Tuning a minibinder against the addiction module toxin RelE

The target, RelE: MSEPPDPDFYTIEVEPEVRTWLATLSLPDYRAAERFADRLAIDGPAMPFPLASHLGDGLRELRIGPMRVTYWFAPQRRAVLLTVFRKTRMRERDEVLRAQRARKLCEAEHTPADEHALYSRDEEA

The starting minibinder, 65 residues long: MTREEARRRLVEEVYKNINNPEVRKRLLKKFDKFLAMARSDESSERVYKNGLMLIQIDKLPLELQ

Structure prediction before any mutation:
Amino acid sequence: MSEPPDPDFYTIEVEPEVRTWLATLSLPDYRAAERFADRLAIDGPAMPFPLASHLGDGLRELRIGPMRVTYWFAPQRRAVLLTVFRKTRMRERDEVLRAQRARKLCEAEHTPADEHALYSRDEEA
Amino acid sequence: MTREEARRRLVEEVYKNINNPEVRKRLLKKFDKFLAMARSDESSERVYKNGLMLIQIDKLPLELQ
């Protein structure tokens, strides 16, 4: 049969908290996180439970062993990784609220004017 | 960006930023796999942007291979 349809890759963006966390990982733990990010870029919103799950109001989480990386889908096929925490019974509600706040700040930074300025800076070479 | 241009730029970035030959090989193999799946210029550009992010991250833990 002919060619399959093109995959709709997503751009993965990482907020500073997640970038800092990634930089602290052992090589095996980093490779595990990389595999999740690869899958997210390929699957996007279709990434299945138990690899990812919904946290409400458009917020989602990657389930990487004991770690949770919260994320949301921003315009133009972007998946933005917001916060990271270790899953415990007592912290989950507070972590969801913290991630929602981070998401709202991220949304405010990506207004049409802010988005245009980001592209301009990418082209300032 | 075409698939061919994305690959060319990613190869250049790997050699500029990564000194460990095993890390170079791993990254280039991954990029070739992803680019083989990209069937449009838009998808190739997204693979390229993701590749830049990976190179930047892997650059920091070069000593951990």
């Amino acid at each position: 049969m002919s060619e399959p349809p093109d995959p709709d890759f997503y751009t993965i963006e990482v907020e500073p908290e997640v970038r800092t966390w990634l930089a602290t990982l052992s090589l095996p733990d980093y490779r595990a996180a990389e595999r999740f990010a690869d899958r997210l870029a390929i699957d996007g919103p279709a990434m299945p439970f138990p690899l990812a799950s919904h946290l409400g109001d458009g917020l989602r989480e990657l389930r990487i062993g004991p770690m949770r990386v919260t994320y949301w889908f921003a315009p133009q096929r972007r998946a933005v990784l917001l916060t990271v925490f270790r899953k415990t019974r007592m912290r989950e509600r507070d972590e969801v609220l913290r991630a929602q706040r981070a998401r709202k700040l991220c949304e405010a930074e990506h207004t049409p004017a802010d988005e245009h300025a980001l592209y301009s800076r990418d082209e300032e070479a | 960006m075409t698939r061919e241009e994305a690959r060319r730029r990613l190869v250049e970035e790997v050699y500029k930023n990564i000194n460990n030959p095993e890390v170079r090989k791993r990254l280039l193999k991954k990029f070739d796999k992803f680019l083989a799946m990209a069937r449009s210029d838009e998808s190739s550009e997204r693979v390229y942007k993701n590749g830049l992010m990976l190179i930047q991250i892997d650059k920091l833990p070069l000593e951990l291979q």

The site on RelE includes a hydrophobic patch at F9 and I42, a strand around I12, acidic E34 and D38, and a helical surface bearing L22, A23, L27 and Y30. The binder meets it mainly with its second and third helices.

All structures and binding outcomes here come from computation, not measurement. Each candidate makes one substitution in the parent, meaning the best design so far.

If the binder carried D58Q, would its binding to the target get stronger?

Prediction: Yes, much stronger, and this candidate becomes the parent. On the binder's third helix, D58 lies against target Y30 and hydrogen-bonds to it. Glutamine keeps the hydrogen bond, so the contacts alone do not explain the gain. Removing a negative charge near target E34 may help.

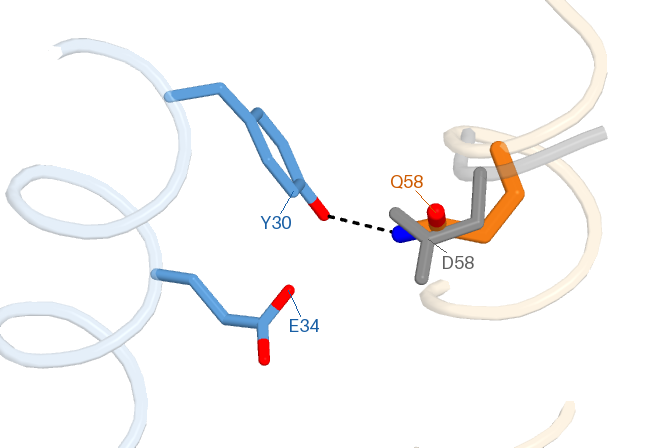
D58Q beside target Y30 and E34, with the old side chain gray, the new one orange and target residues blue. These views use one predicted model apiece and draw its polar contacts as dashes; only those that persist from model to model count as bonds in the text.

Is P61V expected to be affinity-enhancing or affinity-reducing?

Prediction: Enhancing, and P61V joins D58Q in the parent. The third-helix proline has no lasting contact with RelE, whereas valine nestles against target A23, L27 and Y30. Binder L62 and Q65 also reach target L27, and Q65 hydrogen-bonds to the backbone of target L25, although binder Q58 loses its hydrogen bond. Valine probably helps by covering nonpolar surface and restoring the backbone NH that proline lacks.

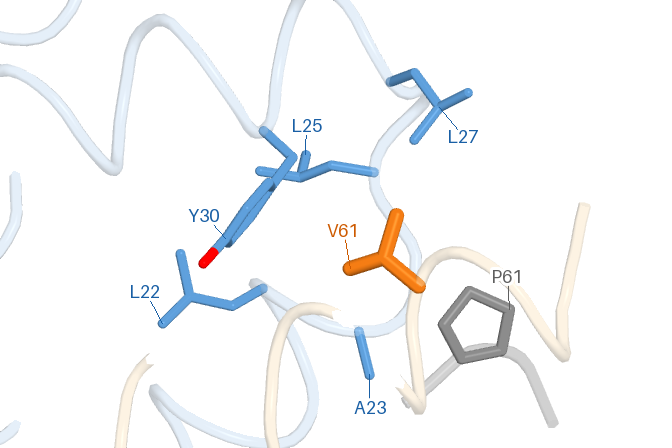
P61V among target L22, A23, L25, L27 and Y30, with the old binder overlaid on the new pose.

Could you say whether, after I57L, the binder attaches better than before?

Prediction: No, about as before, so the parent stays. In the third helix, leucine covers target L22 and Y30 as isoleucine does, and also touches target R19. Binder N50 and V61 lose some packing. These similarly sized hydrophobic side chains appear interchangeable here.

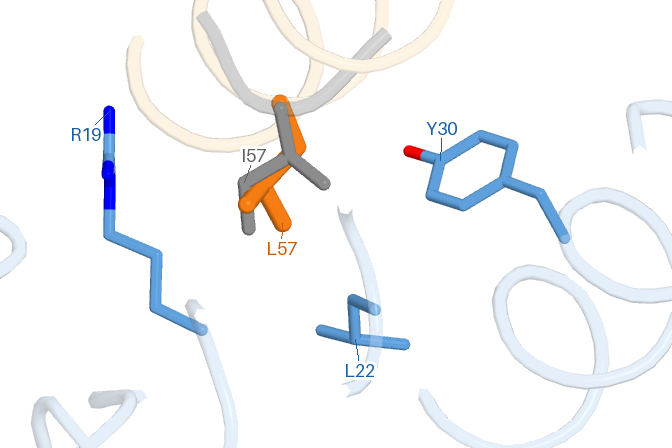
I57L with target R19, L22 and Y30.

Assuming the I57S candidate were built, would it beat the parent at binding?

Prediction: Probably not; it would fall far short. The binder shifts, and serine meets target H116 and the backbone of A117 in place of L22 and Y30. Since leucine is tolerated, the likely problem is that a small polar side chain cannot fill this hydrophobic spot.

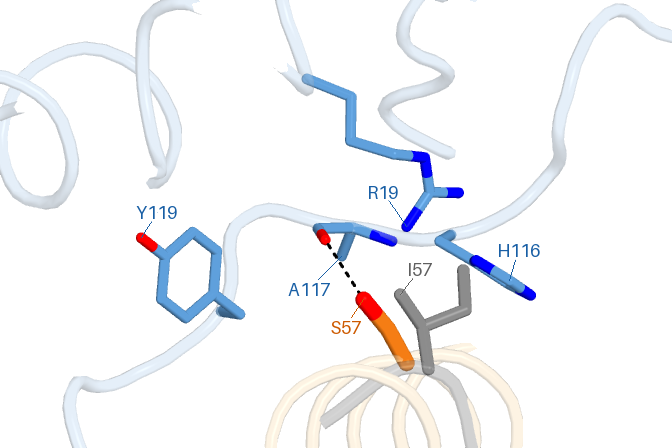
I57S with target R19, H116, A117 and Y119, the old binder overlaid on the new pose.

Is it correct to say that K30R outperforms the parent in binding?

Prediction: No, it underperforms by a wide margin. K30, on the binder's second helix, forms salt bridges with target E34 and D38. Arginine keeps these but leans on E34 instead of D38, while contacts rearrange around target D8 to I12. The cause is unclear, but positive charge alone seems insufficient, and arginine's broader tip may fit less well.

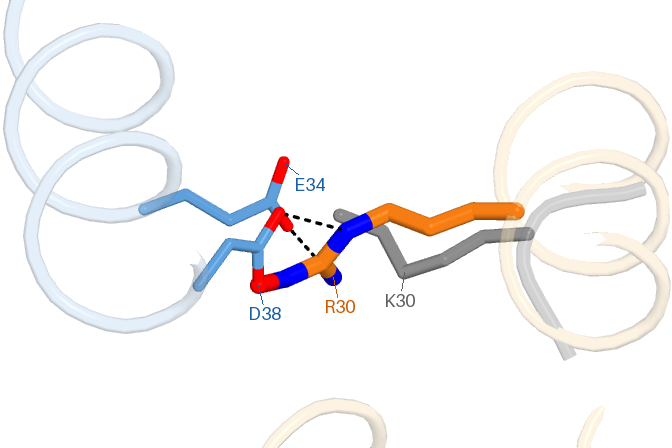
K30R with target E34 and D38.

Could you say whether V47K is a favourable change for binding?

Prediction: No, it is strongly unfavourable. V47, on the binder's third helix, rests against target F9. With lysine, the binder cannot be placed reliably, so there are no new contacts to interpret. A long, charged side chain is plausibly a poor replacement for compact nonpolar packing.

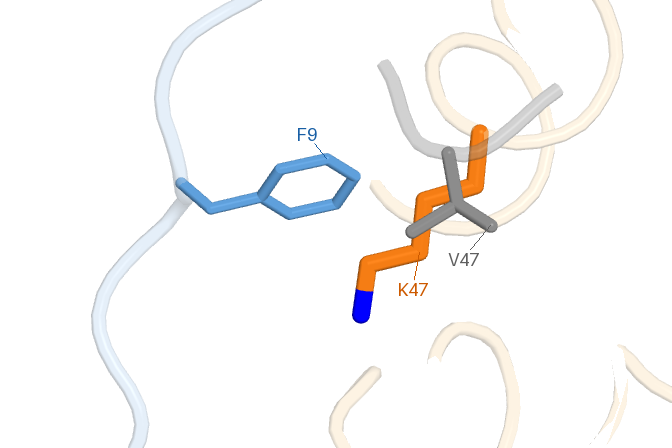
V47K with target F9.

If the binder carried R46I, would its binding get stronger?

Prediction: No, it would stay about the same, and the parent keeps R46. This third-helix arginine hydrogen-bonds to the backbone of target D8 and F9 and lies along target F9, Y10 and R77. Isoleucine instead touches target P7 and F9. Nonpolar packing, with relief from the like charge of target R77, may offset the lost hydrogen bonds.

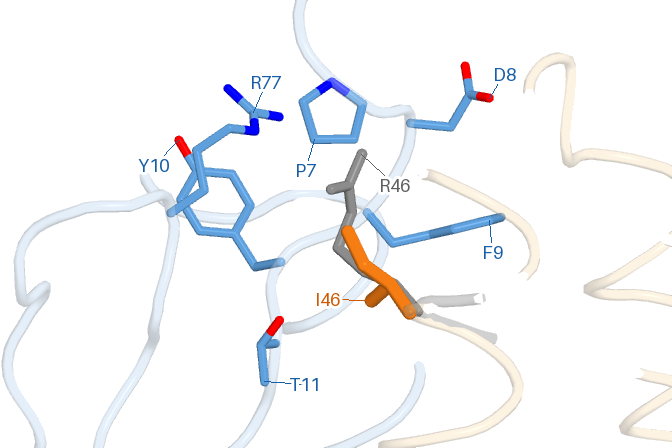
R46I with target P7 through T11 and R77.

Is V47Y expected to enhance affinity or reduce it?

Prediction: It should reduce it sharply. Tyrosine gives up valine's contact with target F9 and finds no stable partner, while neighbouring binder R46 loses its hold on target D8 and Y10. Together with the lysine result, this suggests that position 47 suits a small hydrophobic residue.

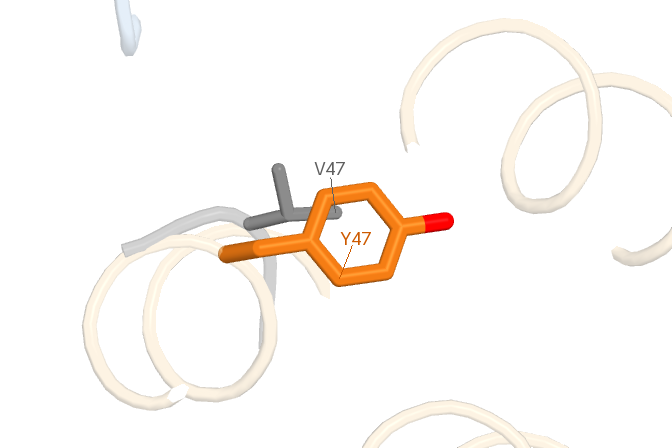
V47Y with the old binder overlaid on the new pose and no target residue near enough to draw.

After L54Y, does the binder attach to the target better than before?

Prediction: No, about as before, so L54 stays. This third-helix leucine touches target E34. Tyrosine adds packing against target A37 and hydrogen bonding to target D38, but binder K30, S43 and R46 each lose some packing. Gains and losses may cancel.

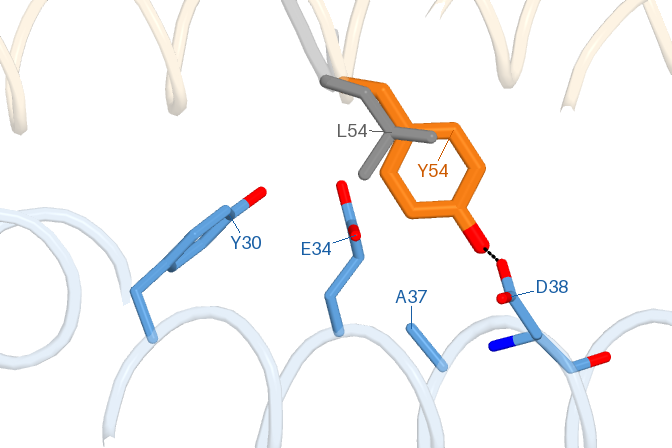
L54Y with target Y30, E34, A37 and D38.

If the L62Y candidate were built, would it bind better than the parent?

Prediction: Probably not; it would trail far behind. Near the end of the third helix, binder L62 sits against target L27. Tyrosine holds no consistent contact, and the binder moves on the target. The larger ring probably cannot reproduce the fit between the leucines.

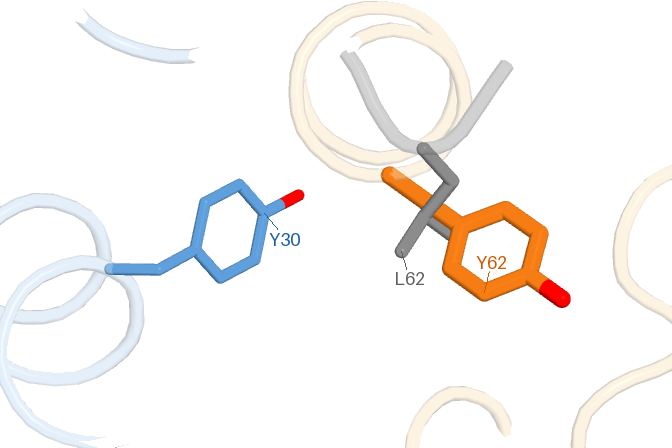
L62Y with target Y30, the old binder overlaid on the new pose.

Is it fair to say that R46G outperforms the parent in binding?

Prediction: No, it does far worse. Glycine only grazes target T11, abandoning arginine's hydrogen bonds and packing around target F9. Because isoleucine is tolerated, lost side-chain bulk is a likelier cause than lost charge. Glycine may also loosen the helix.

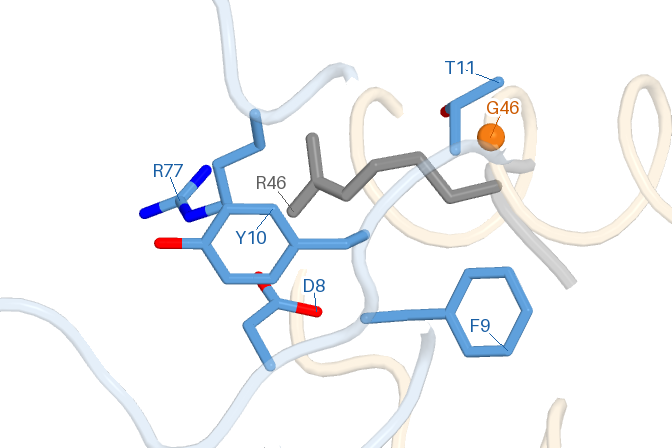
R46G with target D8 through T11 and R77.

May I ask whether L64N is a favourable change for binding?

Prediction: It is neutral, and is not carried forward. At the tip of the binder's third helix, leucine's packing against target A23 gives way to a hydrogen bond from asparagine to that residue's backbone. This edge position seems to accept either kind of contact.

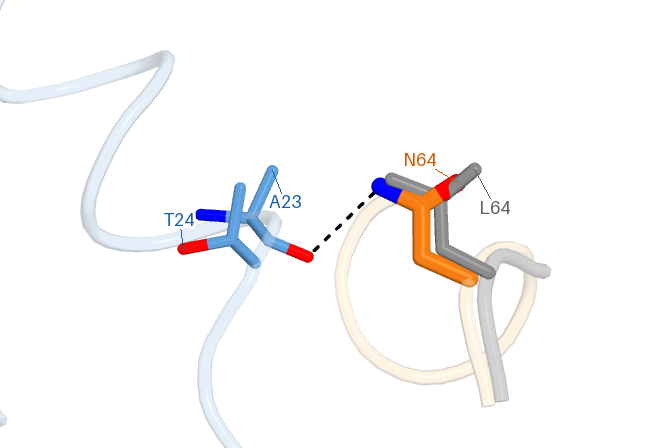
L64N with target A23 and T24.

If the binder carried K30H, would it bind more strongly?

Prediction: No, binding would weaken instead. Histidine touches and hydrogen-bonds to target D38, but lysine's salt bridges to target E34 and D38 are gone. Shorter and mostly uncharged, histidine is probably a poorer partner for this acidic patch.

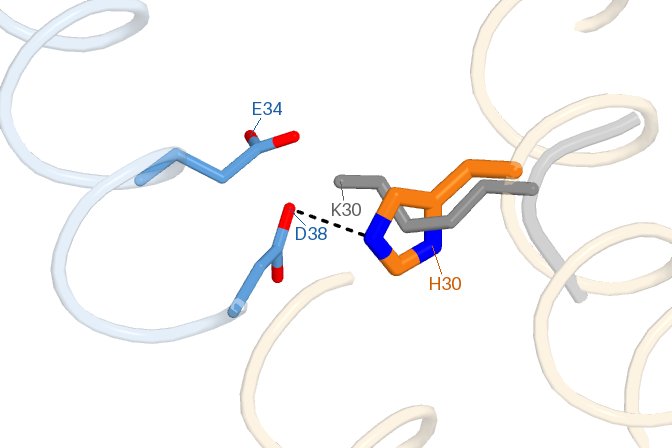
K30H with target E34 and D38.

Is Q58F expected to be affinity-enhancing or affinity-reducing?

Prediction: Greatly reducing. In the parent, Q58 lies against target Y30, but phenylalanine yields no trustworthy binding arrangement, so contacts cannot explain the drop. A rigid nonpolar ring may be hard to accommodate near target Y30 and E34.

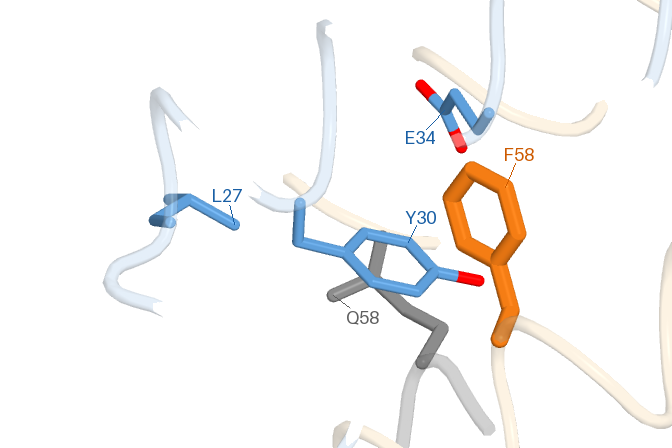
Q58F with target L27, Y30 and E34.

Could you say whether the binder attaches better after L54I?

Prediction: No, much as before, and the parent is unchanged. Isoleucine meets target E34 just as leucine does. With tyrosine also tolerated, position 54 appears undemanding about the shape of a sizeable side chain.

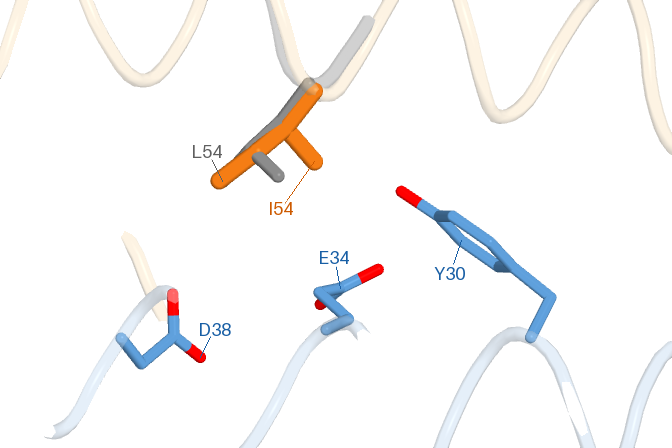
L54I with target Y30, E34 and D38.

Assuming the K30F candidate were built, would it beat the parent at binding?

Prediction: Probably not; it would fall a long way short. The binder's placement becomes uncertain. Phenylalanine cannot replace lysine's salt bridges to target E34 and D38, and a nonpolar ring is presumably costly beside those charges.

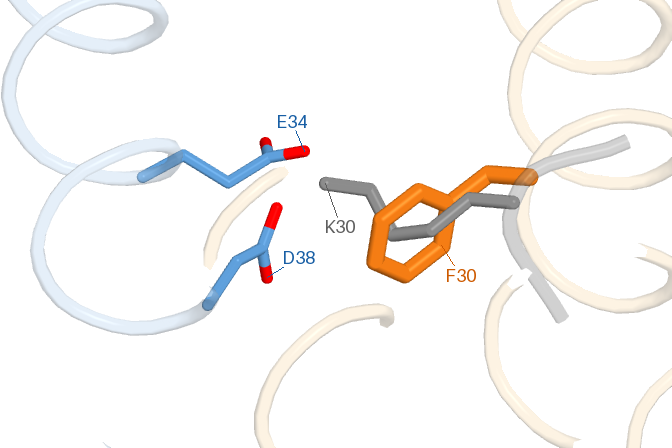
K30F overlaid on the parent's pose, with target E34 and D38.

The best design overall is D58Q+P61V, predicted to bind far better than the start through a confidently modelled interface: MTREEARRRLVEEVYKNINNPEVRKRLLKKFDKFLAMARSDESSERVYKNGLMLIQIQKLVLELQ

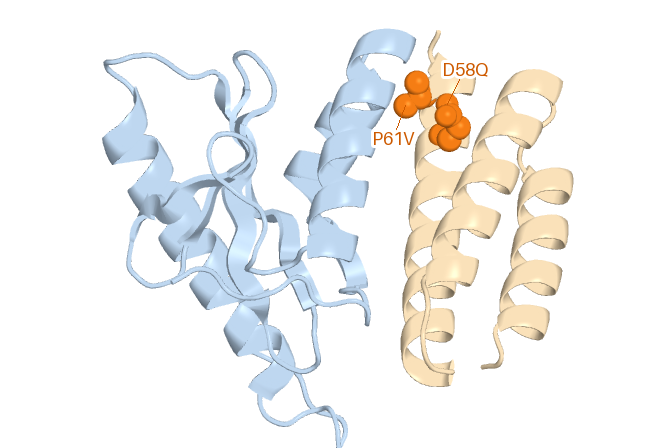
The final complex, with the target pale blue, the binder pale orange and the side chains of D58Q+P61V as orange spheres.

The predictions favor hydrophobic, aliphatic side chains facing target L22, A23, L27 and Y30: isoleucine or leucine at binder position 57, valine at 61 and leucine at 62. Beside them, position 58 does better with neutral, polar glutamine than with aspartate or phenylalanine. Target F9 is best met by compact valine at binder position 47 and a side chain large enough to pack at 46, either arginine or isoleucine. Target E34 and D38 favor lysine at binder position 30 over every replacement tried, even arginine.

Binder positions 54 and 64 allow some variety. Elsewhere, the predictions argue against shrinking 46 to glycine or 57 to serine, keeping proline at 61, placing lysine at 47, or introducing aromatic rings at 30, 47, 58 or 62.